Mutating a minibinder against bacterial arsenate reductase

The starting design is a 92-residue, mostly helical minibinder whose C-terminal strand pairs with strands of its target, a bacterial arsenate reductase (glutaredoxin).

The target sequence is: MSLLNENKIHYTVIEYLKNPLSFNDVLLLSKKLSLDPREFVRKNEKDFKENNLELMIEDKNKMAQSISKFPKIMERPILVKGDKAIIGRPPENILKLVQK

The starting binder sequence is: MLEIAKELIKKGGFDQDAFVKFLLTGDEKELEKIKDFIDKKGVSLDKLDKMEKELKKFYEKYSHLMSPRERRNMERYIEFLENMVIMFIGPQ

The predicted pose of the binder on its target:
């Protein structure tokens, strides 16, 4: 938050549990991050473990469907700008999104 | 021409009337309505990405038929979309 304000960046916040990403949105996010869906999931989440989602990790489409179905397993925060996205952990990563 | 652009905005899930008002007036309040709308209703990344790309193609194809004011405001609208940061947050 403060890094965005210090750099005078206008942003919009979405609580993704209220507005879950669709399967296509997750695939698009994967493209913007340049990461496979398995690279932005939280494997220690209850939903990940209880639904045996580790069995789906090697299949990009199944992992993306799992993120849409169980949105709590998605890594957060994620910031999107145009064709690019970044995981905002650590917070300093957001500078990579807005400087270029 | 304008009707094509309005349909692209509608497909993206945004307010066609705000778009037209911004194009004609350049009033930044119409851009802020877009931001407020996303804050309250959310956005489909897929629809937004498609709308942005199609608006750019539309602008390239039809910009020569636009007034200087319309061209400037189309560029500002597209730039707003390109530079808008969407932050997805959730519980710790």

The binder's strand, V85 to I89, makes backbone hydrogen bonds to target T12, I14 and Y16 on one side and I78 and V80 on the other. Its fourth helix lies against a target helix, with the backbone of binder L45 and D46 hydrogen-bonded to target D25. Every structure and outcome here is a computed prediction, not a laboratory measurement.

The K35→R design is predicted to show stronger binding than the start. In the binder's third helix, lysine only grazes target Y11 and T12, and arginine brushes H10 instead. Binder M87 gains target Y11, while L45 and V85 lose packing on target D25 and L79, respectively. These shifts don't clearly explain the gain. R35 is carried forward.

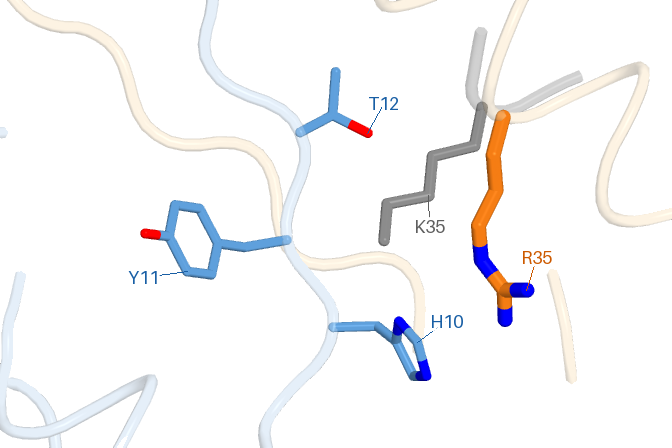
K35→R is shown with the old side chain gray, the new one orange, and target H10, Y11 and T12 blue. Dashes in these pictures mark polar contacts in a single prediction; the discussion ignores those that don't recur across predictions.

With M87→I in the binder's strand, predicted affinity falls below that of the best design so far. Isoleucine keeps methionine's backbone bonds and its contacts with target M1, Y11 and L79, even adding L4, so the contacts offer no obvious reason. M87 stays.

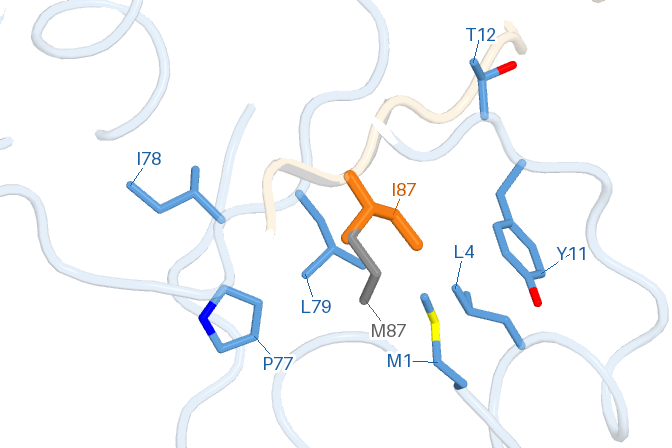
M87→I is shown among target M1, L4, Y11 and L79.

The L45→N design is expected to bind far less avidly than the best design so far. Leucine rests against target V80 while its backbone bonds to D25; with asparagine, the binder cannot be placed reliably. A polar amide probably suits this greasy spot poorly, and L45 is retained.

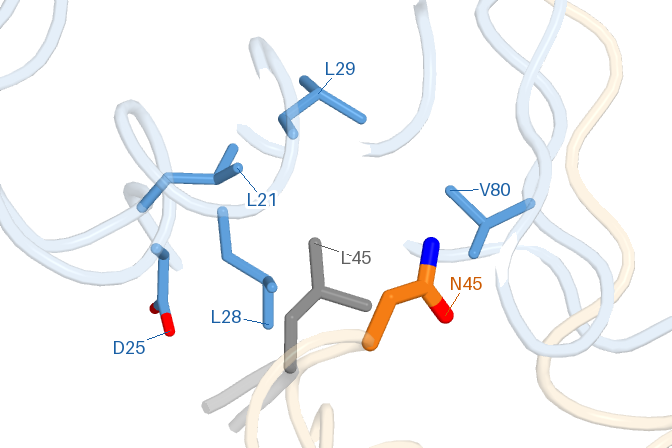
L45→N is overlaid on the earlier pose, near target L21, D25 and V80.

In the prediction, the D49→L design seems to bind less strongly than the best design so far. Both side chains touch target L28, but leucine gives up the salt bridge to K32, and binder N83 leaves target K81. That bridge apparently outweighs any relief from removing a negative charge near target D83. D49 stays.

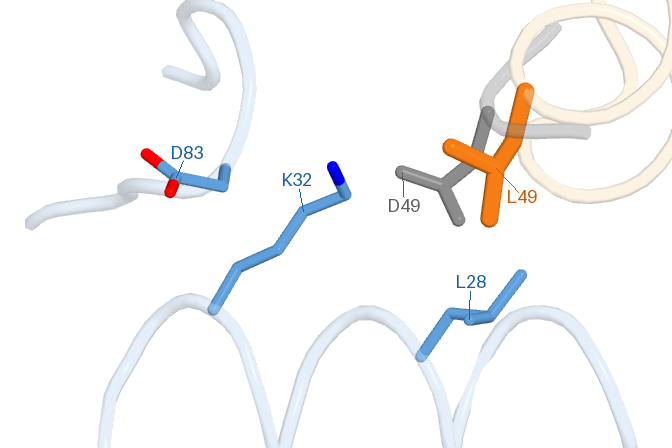
D49→L is shown beside target L28, K32 and D83.

The K53→R design is predicted to bind on par with the best design so far. Lysine forms a salt bridge with target D83, whereas arginine finds no lasting partner, which suggests this bridge contributes little. The mutation is not adopted.

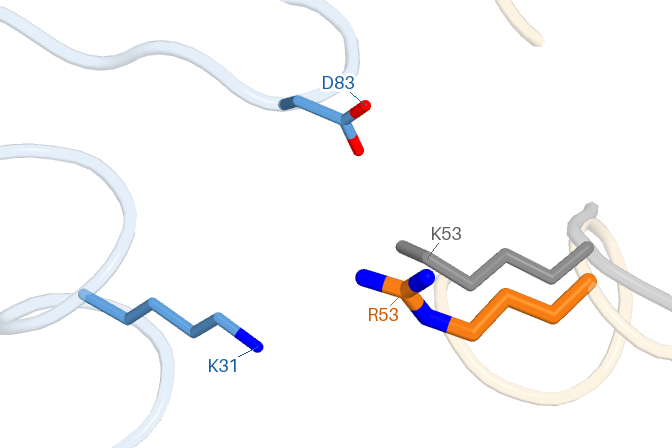
K53→R is shown with target K31 and D83.

When F88→L modifies the strand, modelled affinity rises above that of the best design so far. Leucine keeps the packing against target I14 and Y16 and the backbone bond to I78, but trades L21 and V80 for L29 and I78. Binder L45 now meets target I14, V85 regains target L79, and E82 makes a backbone bond to target G82. The smaller side chain may let its neighbours settle closer. L88 is carried forward with R35.

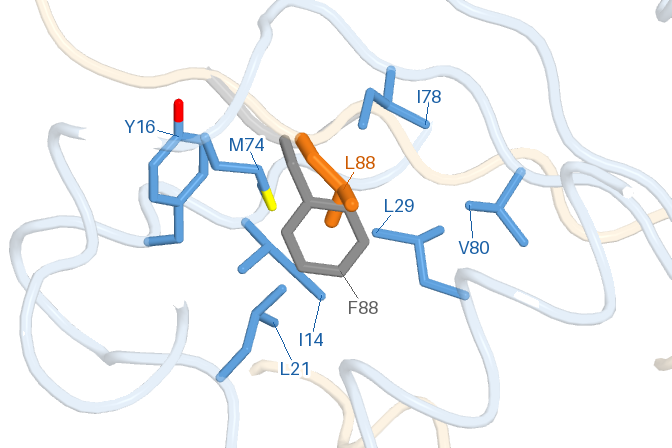
F88→L is shown among target I14, Y16, L21, L29, I78 and V80.

The D39→Q design is expected to bind less avidly than this new best design. Aspartate hydrogen-bonds to target T12, while glutamine merely leans on T12 and V13. Nearby contacts reshuffle, with binder I38 replacing V43 and L45 on target I14, so the lost bond may be only part of the cost. D39 remains.

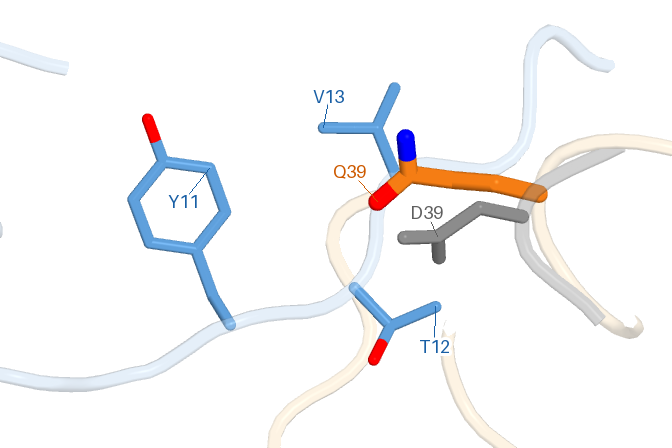
D39→Q is shown near target Y11, T12 and V13, with the old binder overlaid on the new pose.

Tried again with L88 present, M87→I seems, as modelled, to bind less strongly than the best design so far. Isoleucine exchanges target L4 for M1 and V13, keeping Y11, P77, L79 and the backbone bonds. Flexible methionine may fit here better than a side chain branched next to the backbone, and it stays.

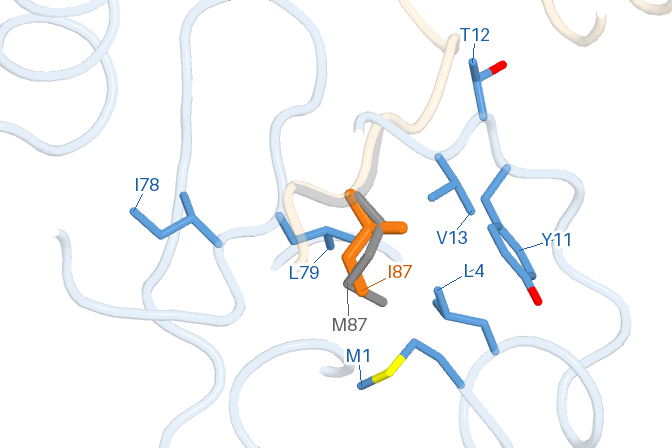
M87→I is shown with target M1, L4, Y11, V13 and L79.

The V85→P design is predicted to show weaker binding than the best design so far. Proline keeps the backbone bond to target T12 and touches Y11 and V98, but loses L79 and K81. Its ring probably fills the site less well, and new packing by binder M84 and M87 doesn't compensate. V85 is retained.

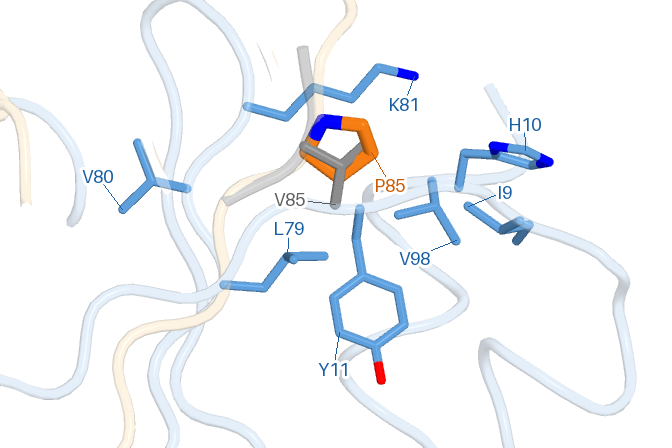
V85→P is shown among target Y11, L79, K81 and V98.

With V43→M in a binder loop, computed affinity drops relative to the best design so far. Valine sits against target I14, but methionine makes no stable contact, perhaps because it is too long. Binder D39 also loses target T12, and L45 loses target I14. V43 stays.

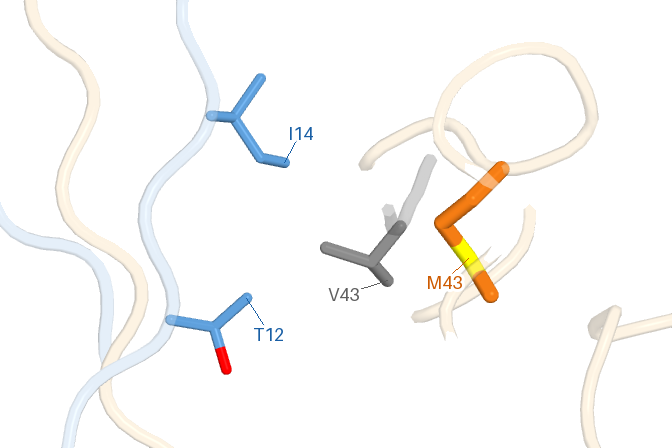
V43→M is shown near target T12 and I14.

The L45→R design is expected to bind far less avidly than the best design so far. Leucine now packs against target I14, and with arginine no dependable binding arrangement emerges. As with asparagine, the likely trouble is a polar group in hydrophobic surroundings. L45 remains.

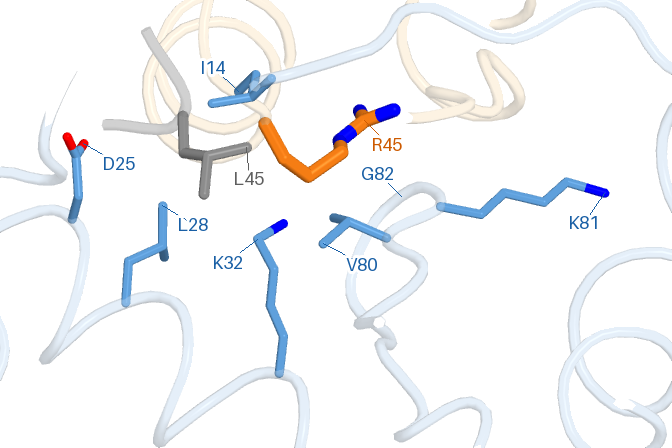
L45→R is overlaid on the earlier pose, among target I14, D25, L28 and V80.

The M51→A design appears in the prediction to bind less strongly than the best design so far. Neither residue makes consistent contact with the target, though binder V43 loses target I14. The effect may be indirect, through the binder's own packing. M51 is kept.

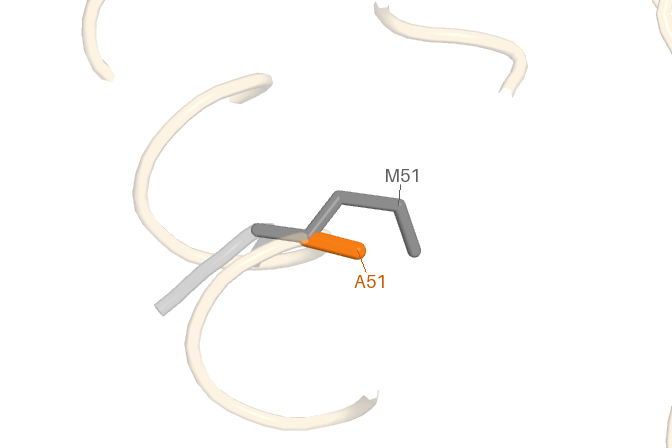
M51→A is shown with no target residue close enough to draw.

The D49→K design is predicted to show far weaker binding than the best design so far. Lysine still touches target L28 and forms a salt bridge to D83 in place of the one to K32. Binder D39 loses target T12, and V43 and L45 come off target I14. Together with the leucine result, this suggests that removing the negative charge beside target K32 hurts, and reversing it hurts more. D49 stays.

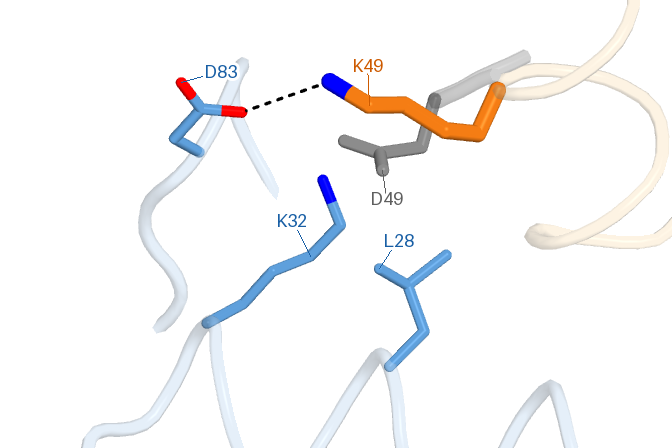
D49→K is shown beside target L28, K32 and D83.

When M87→T alters the strand, predicted affinity falls short of the best design so far. The backbone bonds survive, but threonine reaches only target M1 and L79, giving up L4, Y11 and P77. Despite new contacts from binder R35 and L88, a short, polar, branched residue seems a poor substitute. M87 remains.

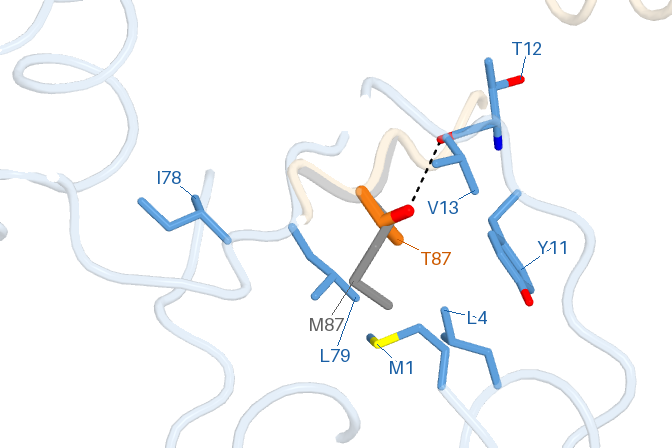
M87→T is shown among target M1, L4, Y11 and L79.

The L45→Q design is expected to bind far less avidly than the best design so far. Where leucine lies against target I14, glutamine leaves the binder's placement uncertain. This matches asparagine and arginine, pointing to a need for hydrophobic character here. L45 is kept.

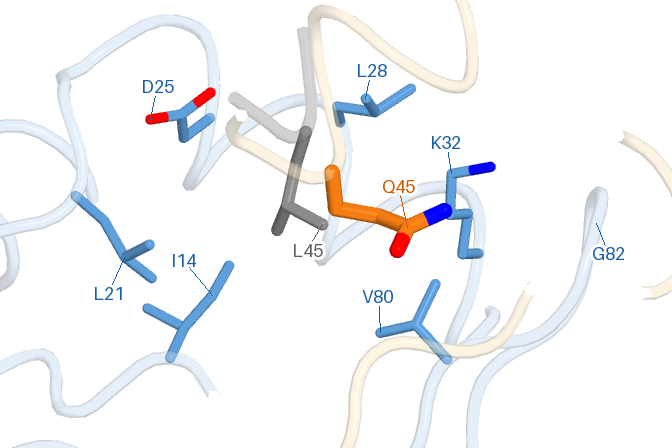
L45→Q is overlaid on the earlier pose, near target I14, L21, D25 and V80.

As modelled, the S44→K design seems to bind less strongly than the best design so far. The loop serine just brushes target D25, while lysine hydrogen-bonds to the backbone of target P20. However, binder D46 now lies near the like charge of target D25, and binder D39, L45 and V85 lose contacts, which may outweigh the new bond. S44 stays.

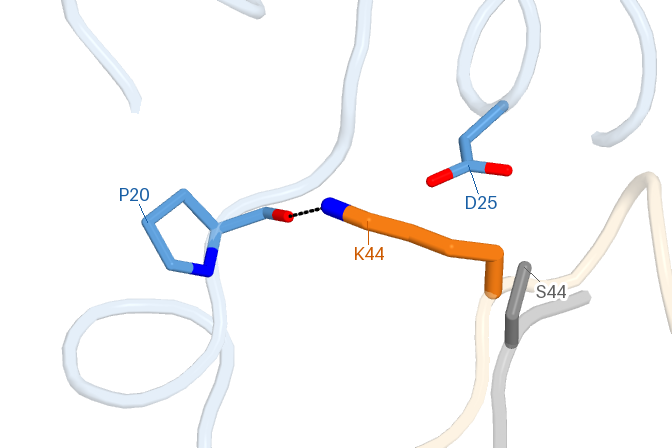
S44→K is shown with target P20 and D25.

The E82→D design is predicted to bind on par with the best design so far. Both residues bond to target G82 through the backbone, so side-chain length probably matters little. Binder D39, V43 and L45 lose their contacts with target T12 and I14, while binder I38, S44 and L45 find others, a reason not to overread such losses elsewhere. E82 is retained.

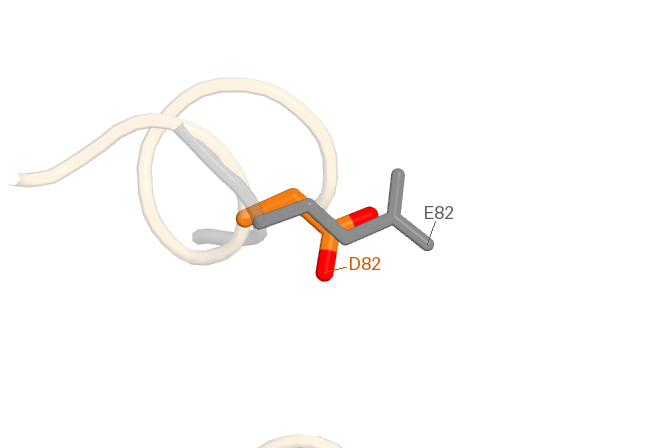
E82→D is shown with no target residue near enough to draw.

The best design overall carries K35→R and F88→L. It is predicted to bind far better than the start, with a confidently modelled interface.

Its sequence is: MLEIAKELIKKGGFDQDAFVKFLLTGDEKELEKIRDFIDKKGVSLDKLDKMEKELKKFYEKYSHLMSPRERRNMERYIEFLENMVIMLIGPQ

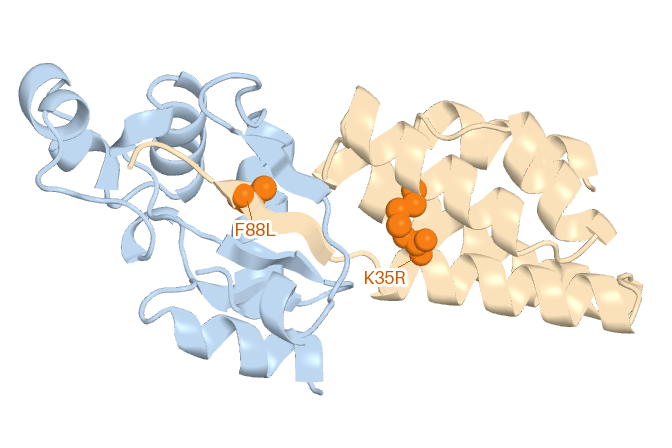
The final complex is shown with the target pale blue, the binder pale orange, and the side chains from K35→R and F88→L as orange spheres.

Against this target, the predictions favor a binder strand paired along both edges and carrying well-fitted hydrophobic side chains: valine over proline at 85, methionine over isoleucine or threonine at 87, and leucine over phenylalanine at 88. Backbone pairing alone seems insufficient, since it persists in designs predicted to be weaker.

Beyond the strand, they favor leucine at binder position 45 and an acid at 49 facing target K32, along with R35, D39, V43, S44 and M51 on the binder. Binder positions 53 and 82 tolerate conservative changes. Above all, the predictions argue against a polar or charged side chain at 45 and a positive charge at 49.